# Tuning a helical minibinder against an acyl-CoA dehydrogenase

The starting design is a 92-residue minibinder that lays two helices against an acyl-CoA dehydrogenase from Comamonadaceae. The target sequence may represent just one domain of that protein.

Starting design: GKLVKAVKAKTKAKLKVLRDAFFTEFDAINKQLRETRKELEENGVTGKDRQAILNEYQELAQKSSADYMAKVAPVRAQHKVDMAKARAADSN

Target: MNLVSTGAFDRLQQALTAELLRTIKAELEKVEAPEDLVEQLTGSIGFAVASLIDDAAGFQTDGESVSPLLTFLTSEQTLEFCGGNSYMHEYVHRLLPKLFHSEG

Structure prediction before any mutation:
């Protein structure tokens, strides 16, 4: 298994962030949350989850600090990473308007 | 129609002002987070001490995000009202 950083990571984390936001939106719509609340919660929950994956503050379990490191399996032997922490949380507000409005 | 285009342009301009201000602040916070993380790694700071330092930047980023969303929400609410009026007027 090879850990590589080739420049493909950024496109993949943007796609994952978009999929995260779509998933949150769909789940909120299933419980018939008001439309304005759906957008607000998709943004806030998306940002919180993305920040956790990015290891922005870290977390602890059983007294041990844990540092998530996002990778993408791009072939049988290859894990793509960004050379350090991901930054999905930086894309949430760039992608959220596209999901709820026709703006880019 | 003319009225729909005007409403879209007005909302786009208001949102651009808010977005530009937000991303200026937000990108600066995230740069400090990345630089601080690198510095902690170089100095061997781990565990709870690392988390305490980084959490200050995460709280700033979260506050910046929440403040931005609070400013955007009323602009988008007014946009929906304005669009409904414009669509009705353009249809007549």
């Amino acid at each position: 298994m090879n850990l590589v950083s080739t420049g493909a990571f950024d496109r993949l984390q943007q796609a994952l962030t978009a999929e995260l936001l779509r998933t949150i939106k769909a789940e909120l719509e299933k419980v018939e949350a008001p439309e304005d609340l759906v957008e607000q919660l998709t943004g806030s929950i998306g940002f919180a989850v993305a920040s956790l994956i990015d290891d922005a503050a870290g977390f602890q379990t059983d007294g041990e600090s844990v540092s998530p490191l996002l990778t993408f399996l791009t072939s049988e032997q290859t894990l793509e990473f960004c050379g350090g922490n991901s930054y999905m949380h930086e894309y949430v507000h760039r992608l959220l308007p596209k999901l709820f409005h026709s703006e880019g | 129609g003319k009225l729909v285009k005007a409403v879209k342009a007005k909302t786009k301009a208001k949102l651009k002002v808010l977005r530009d201000a937000f991303f200026t602040e937000f990108d600066a916070i995230n740069k400090q987070l990345r630089e601080t993380r690198k510095e902690l790694e170089e100095n061997g700071v781990t565990g709870k001490d690392r988390q305490a330092i980084l959490n200050e930047y995460q709280e700033l980023a979260q506050k910046s995000s929440a403040d931005y969303m609070a400013k955007v929400a009323p602009v988008r609410a007014q946009h929906k009202v304005d669009m409904a009026k414009a669509r009705a007027a353009d249809s007549n």

The binder's first helix sets F22, F23 and F26 against a target patch formed by F47, H93 and R94, while binder D27 and R34 form salt bridges with target R94 and E90, respectively. The second helix runs from the target loop around A57, past F47 and H93, to acidic target residues including E39.

All structures and binding changes here are computed, not measured, with outcomes reflecting how a structure prediction model rates each interface. Each trial makes one or more replacements in the parent sequence, meaning the best binder so far.

## Trial 1: L15K+F22H+Q62M

On the binder's first helix, L15 grazes target E103 and F22 rests on target H93. On the second, Q62 lies against target F47. The combination is predicted to weaken binding greatly, and the variant cannot be placed with confidence. A more polar ring at position 22 may cover H93 less well, but no single replacement can be blamed.

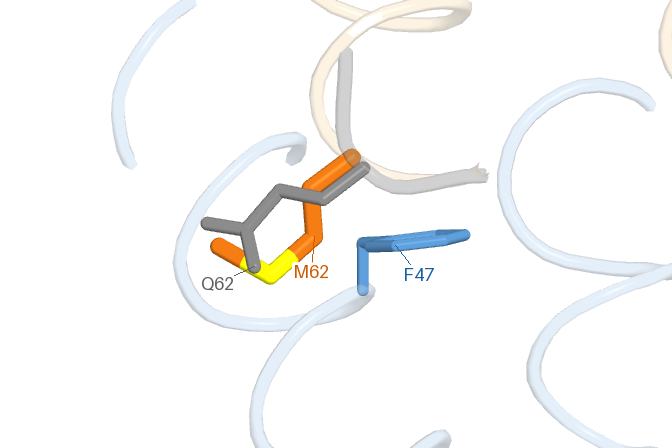
Q62M overlaid on the parent pose near target F47, with the old side chain gray, the new one orange and target residues blue. Throughout, dashed lines are the polar contacts of just the one model drawn; the text goes by what most predictions agree on, which may be fewer bonds.

## Trial 2: F22Y+F23W+K48E

Binder F22 contacts target H93, F23 contacts target H93 and R94, and K48 lies against target Q60. Predicted affinity decreases sharply, and no reliable pose emerges. Enlarging neighbouring rings may crowd the H93 patch, although the charge reversal at position 48 could also contribute.

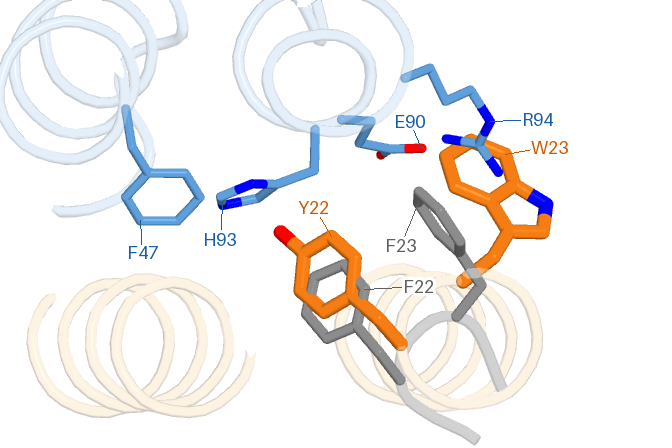
F22Y+F23W overlaid on the parent pose, with target F47, E90, H93 and R94.

## Trial 3: N30M

Binder N30, on the first helix, hydrogen-bonds to target H89 and leans on E90. Methionine is predicted to diminish binding, and the binder's placement becomes uncertain. A plausible cost is the bond to H89, which a nonpolar side chain cannot keep.

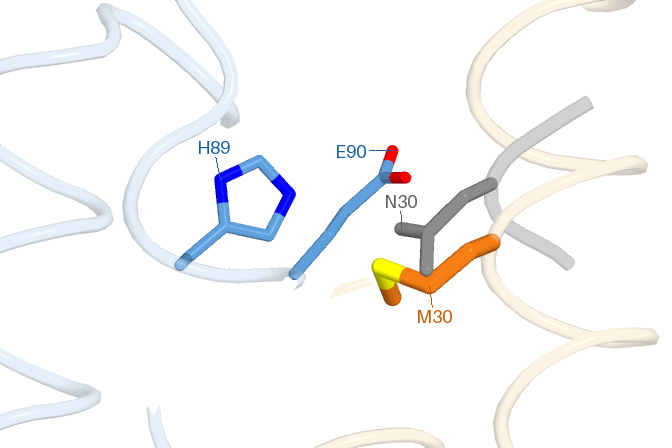
N30M beside target H89 and E90.

## Trial 4: Q58F

Binder Q58, on the second helix, touches A57 in the target loop. Phenylalanine is predicted to be tolerated, with no clear gain, so the starting design remains the parent sequence. The ring reaches target F47, S51, A56 and A57, while binder L33 loses contact with A56. The new packing may partly displace the old.

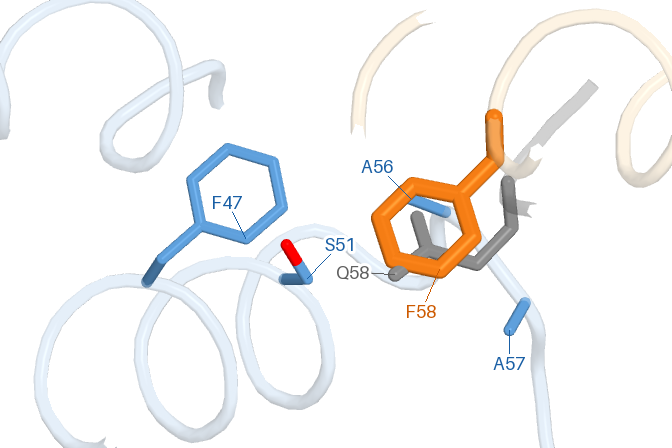
Q58F among target F47, S51, A56 and A57.

## Trial 5: S65W

The small binder residue S65, on the second helix, touches target F47 and hydrogen-bonds to H93. Tryptophan is predicted to strengthen binding greatly, and S65W enters the parent sequence.

The new side chain lies against target Q40, G43, S44, H93 and L96 and hydrogen-bonds to the Q40 backbone. Its broad ring probably fills space between target helices that serine leaves empty, helped by the absence of a side chain at G43. Elsewhere, binder F26 gains contact with target H93, binder R37 takes over from R50 in pairing with target D55, and binder N30 loses its bond to target H89.

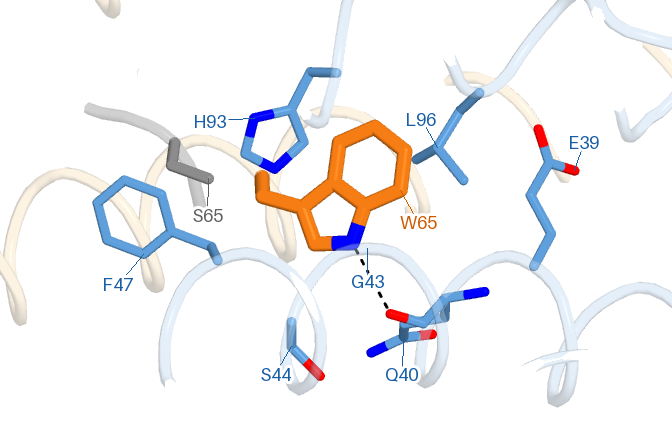
S65W with target Q40, G43, S44, F47, H93 and L96.

## Trial 6: Q51F+N55L+W65Q

In the new parent sequence, binder Q51 hydrogen-bonds to the backbone of target G58, N55 skims target A57, and W65 sits between the target helices. These replacements are predicted to be highly damaging. F51 touches G58 without the bond, L55 stays peripheral, and Q65 contacts target F47 and H93 much as serine does. Losing the tryptophan's packing is the likeliest cause, though it is not isolated here.

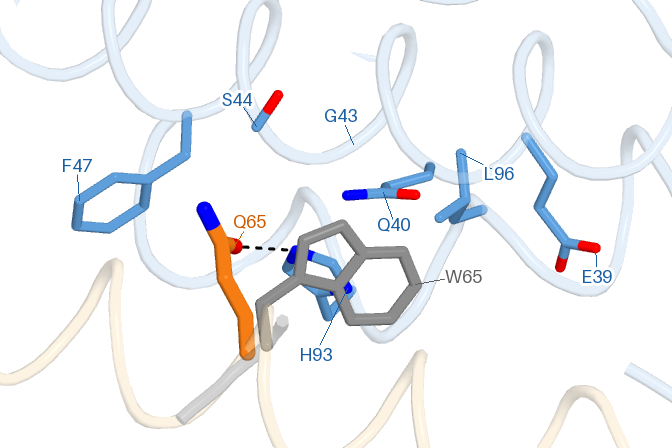
W65Q with target Q40, G43, S44, F47, H93 and L96.

## Trial 7: W65P

Binder W65, which spans from target Q40 to L96, is now replaced alone. Predicted affinity decreases steeply. Of the tryptophan's contacts, proline keeps only target H93. It can neither fill the same space nor donate a hydrogen bond, and it may also distort the binder's helix.

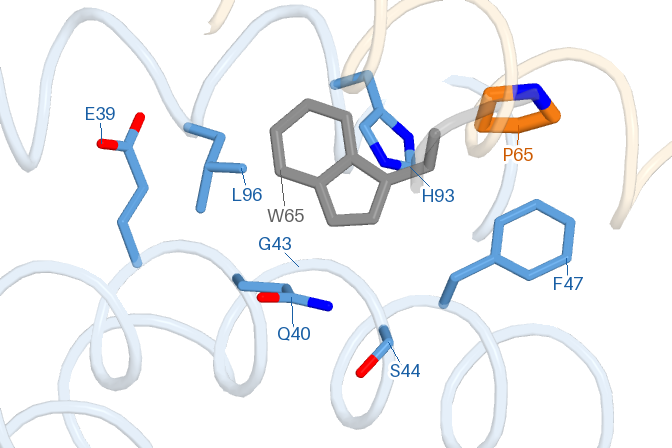
W65P with target Q40, G43, S44, H93 and L96.

## Trial 8: F23R+Q51K+A66S

Binder F23 rests on target H93 and R94, Q51 bonds to the target G58 backbone, and A66 just reaches target Q40. The set is predicted to diminish binding severely and yields no trustworthy pose. F23R is a reasonable suspect, since it trades aromatic packing for a positive charge beside R94, but its effect cannot be separated from the others.

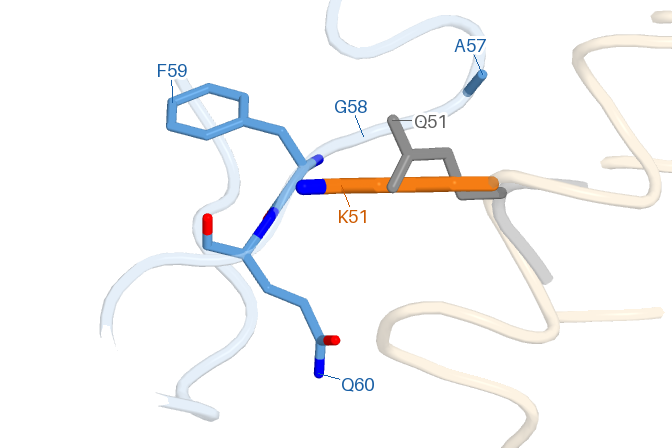
Q51K overlaid on the parent pose beside target A57, G58, F59 and Q60.

## Trial 9: L15Q+F26Y+W65Q

Binder L15 has no consistent target contact, F26 lies on target F47 and H93, and W65 covers the surface around target G43. Together the replacements are predicted to weaken binding greatly, leaving the pose unresolved. Removing tryptophan may be enough to explain this, so the trial says little about Q15 or Y26.

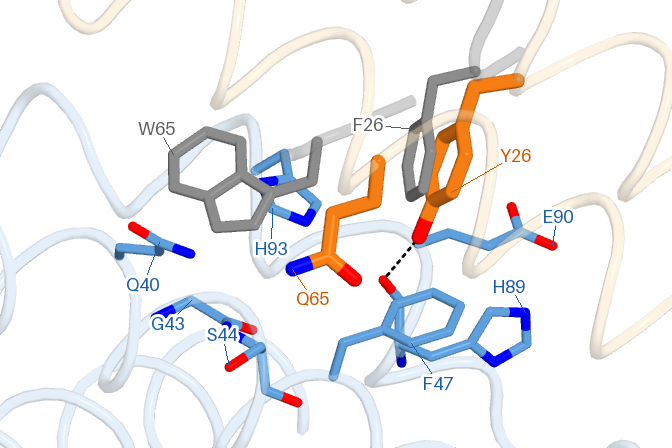
F26Y+W65Q with target Q40, G43, S44, F47, H89, E90 and H93.

## Trial 10: N30S+Q51K+Q62E

Binder N30 touches target E90 and Q51 bonds to target G58, while Q62 contacts target F47 and bonds to the S44 backbone. Predicted affinity is essentially unchanged, and the parent sequence is kept.

S30 and E62 make only glancing contacts, K51 moves onto target Q60, and binder R50 regains its salt bridge with target D55. Losses and gains may cancel. The tolerance of Q51K here also suggests that it is not the main problem in trial 8.

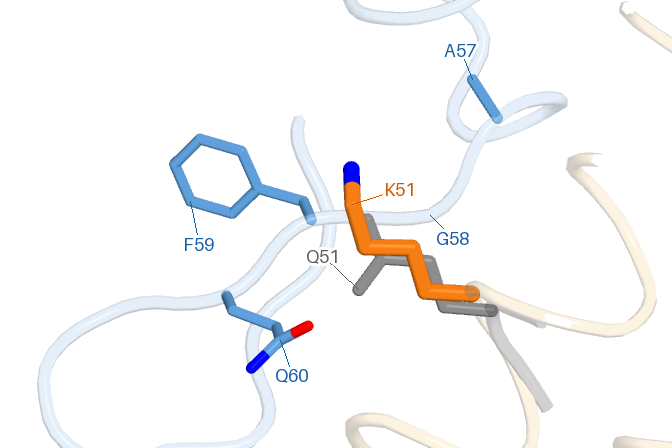
Q51K along target A57, G58, F59 and Q60.

## Trial 11: D27T

Binder D27, on the first helix, forms a salt bridge with target R94. This single replacement is predicted to be severely damaging, and no dependable pose is found. Threonine removes the negative charge and is branched close to the backbone. The likely lesson is that pairing with R94 helps hold the first helix in place.

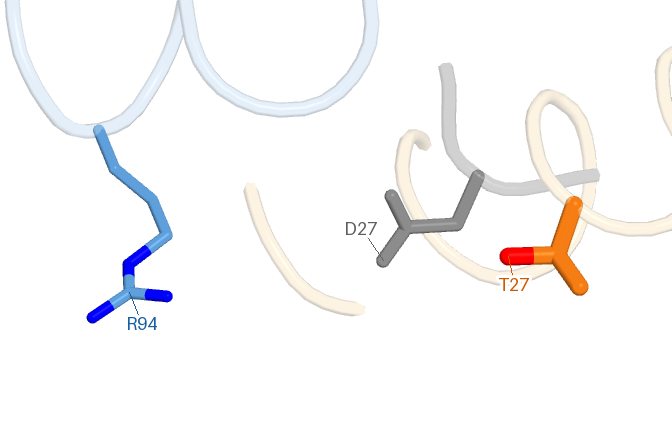
D27T beside target R94.

## Trial 12: R76E

Binder R76, toward the end of the second helix, pairs with target E39. Reversing its charge is predicted to weaken binding. E76 remains near E39, so an attraction probably becomes a repulsion at this acidic edge of the site.

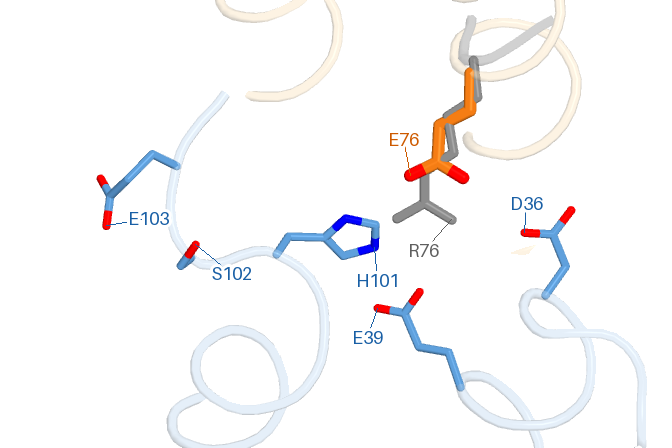
R76E with target D36, E39, H101, S102 and E103.

## Trial 13: F23L+A61L+Q62S

Binder F23 covers target H93 and R94, A61 sits against target F47, and Q62 engages target S44 and F47. Predicted affinity decreases by a wide margin, with no convincing placement of the binder. Leucine may be too bulky at position 61 or a poor substitute for the ring at 23, and serine shortens the reach of 62. The trial cannot distinguish these possibilities.

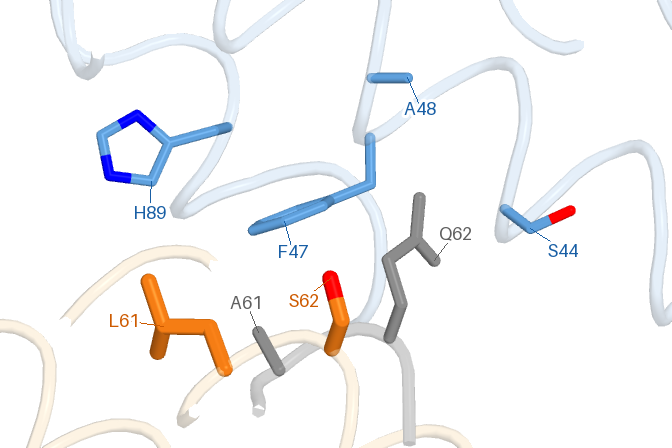
A61L+Q62S with target S44, F47, A48 and H89.

## Trial 14: M69H

Binder M69, one helical turn beyond W65, lies against target E39 and Q40. Histidine is predicted to be tolerated but is not carried forward. It touches the same target residues, which suggests that this polar surface accepts either medium-sized side chain.

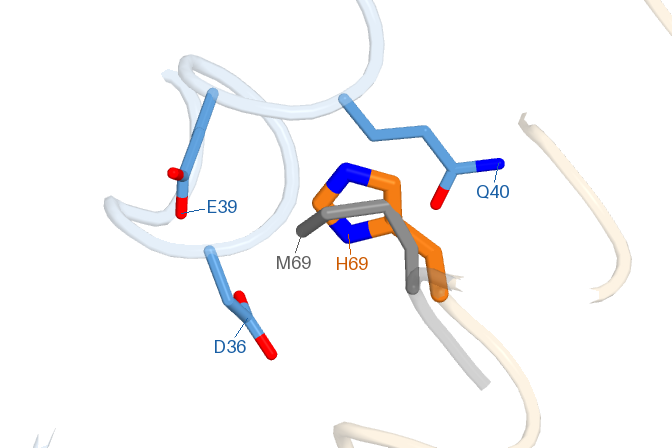
M69H near target D36, E39 and Q40.

## Trial 15: R50F

Binder R50 hydrogen-bonds to the backbone of target A57. With phenylalanine, predicted affinity holds about level, and the parent sequence stays. The ring settles on target G58, and binder L54 and Q58 gain loop contacts while R37 loses its bond to target A56. The loop appears to accept several comparable arrangements.

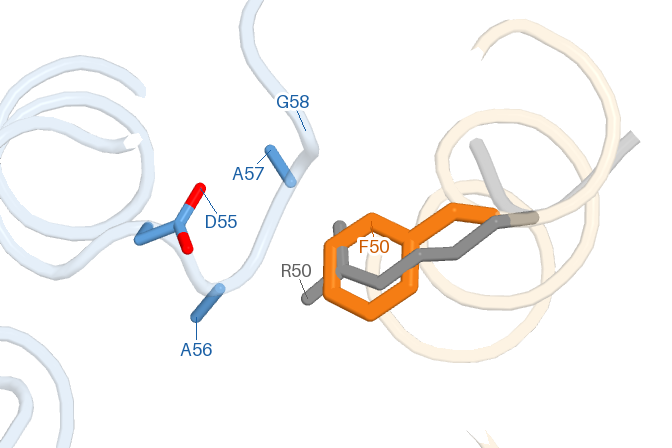
R50F beside target D55, A56, A57 and G58.

## Trial 16: F23Y

The ring of binder F23 lies against target H93 and R94. Adding a hydroxyl is predicted to leave binding about the same, so F23 is retained. Tyrosine still rests on R94 and hydrogen-bonds to the H93 backbone. A ring of this size seems to suit the position, although the tryptophan, arginine and leucine variants all carry other replacements too.

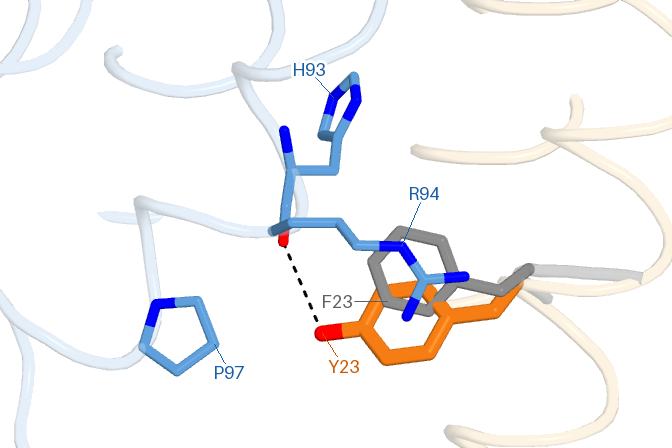
F23Y with target H93, R94 and P97.

## Trial 17: R19I+K48N+W65T

Binder R19 brushes target R94 and P97, K48 touches target Q60, and W65 lies between target Q40 and L96. The combination is predicted to diminish binding drastically, and its contacts cannot be assigned reliably. Threonine is probably too small to stand in for tryptophan, in keeping with the other variants that lack W65.

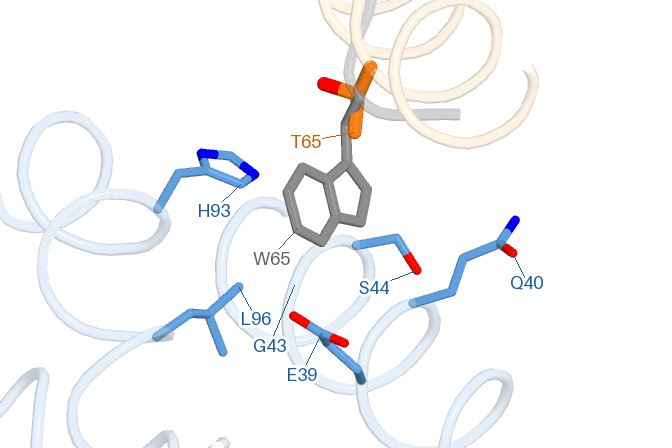
W65T overlaid on the parent pose, with target E39, Q40, G43, S44, H93 and L96.

## Trial 18: N30M

In the parent sequence carrying S65W, binder N30 touches target E90 and has no bond to H89. Methionine is now predicted to boost binding, and N30M joins the parent sequence. M30 keeps the E90 contact and extends to target F47, a good partner for a flexible nonpolar chain. Binder F26 also gains contact with E90.

The same replacement is predicted to be damaging in trial 3, where the background differs only at position 65. With the H89 bond already gone, methionine probably has less to lose and can add packing.

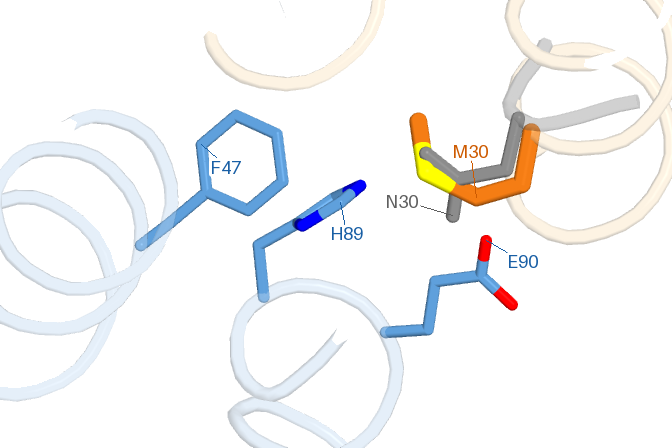
N30M with target F47, H89 and E90.

## Trial 19: F26I+Q51L+N55I

Binder F26 contacts target F47, E90 and H93, Q51 bonds to the target G58 backbone, and N55 grazes target A57. The set is predicted to be advantageous and is carried forward.

The pose shifts. I26 touches only H93, L51 rests on A57, and I55 has no consistent partner. Binder F22 and F23 now reach target P97 and binder L33 meets target F47, while F23 leaves H93 and binder R37 releases target D55. A smaller residue at 26 may let the helices settle differently, but the contacts do not show which replacement earns the gain.

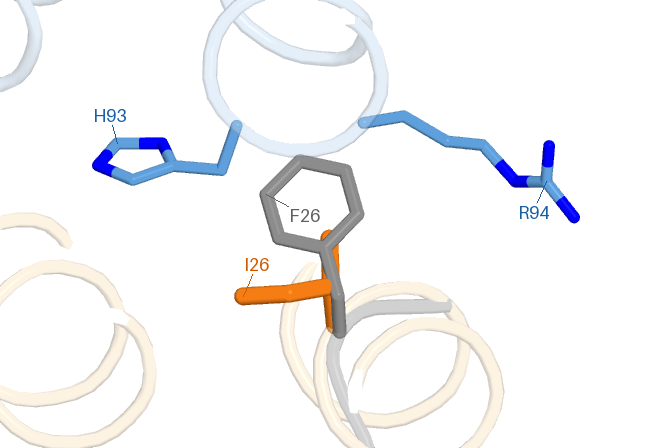
F26I near target H93 and R94, with the previous binder overlaid on the new pose.

## The design with F26I+N30M+Q51L+N55I+S65W

The variant from trial 19 is the best overall. It has a confidently modelled interface and is predicted to bind far more strongly than the starting design.

Final design: GKLVKAVKAKTKAKLKVLRDAFFTEIDAIMKQLRETRKELEENGVTGKDRLAILIEYQELAQKSWADYMAKVAPVRAQHKVDMAKARAADSN

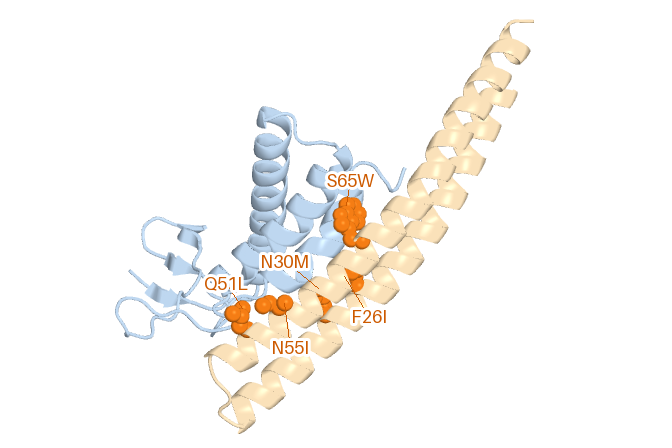
The final complex, with the target pale blue, the binder pale orange and the side chains that differ from the start as orange spheres.

## What this target wants from a binder

The predictions most clearly favor tryptophan at binder position 65. In the final pose it lies against target E39, L96, P97 and F100 and hydrogen-bonds to the E39 backbone. With W65 present, they also favor methionine at 30, which joins binder L33 and L54 around target F47. Phenylalanines at 22 and 23 together cover target H93, R94 and P97, and tyrosine is tolerated at 23 in the earlier pose. Binder I26, L51 and I55 are supported only as a group.

Around this packing, the predictions favor complementary charge, especially aspartate at binder 27 facing target R94. Arginine is preferred to glutamate at 76, although its salt bridge is absent from the final pose. Binder R34 pairs with target E90 in both the starting and final designs, but is never varied.

Binder positions 50, 58 and 69 accept the rings tried there without predicted benefit, so added contact alone is not enough. The predictions argue against shrinking W65, removing the charge at 27, or placing an acid beside target E39. They also favor judging each replacement in its current background, since the same methionine at 30 is predicted to weaken one design and strengthen another.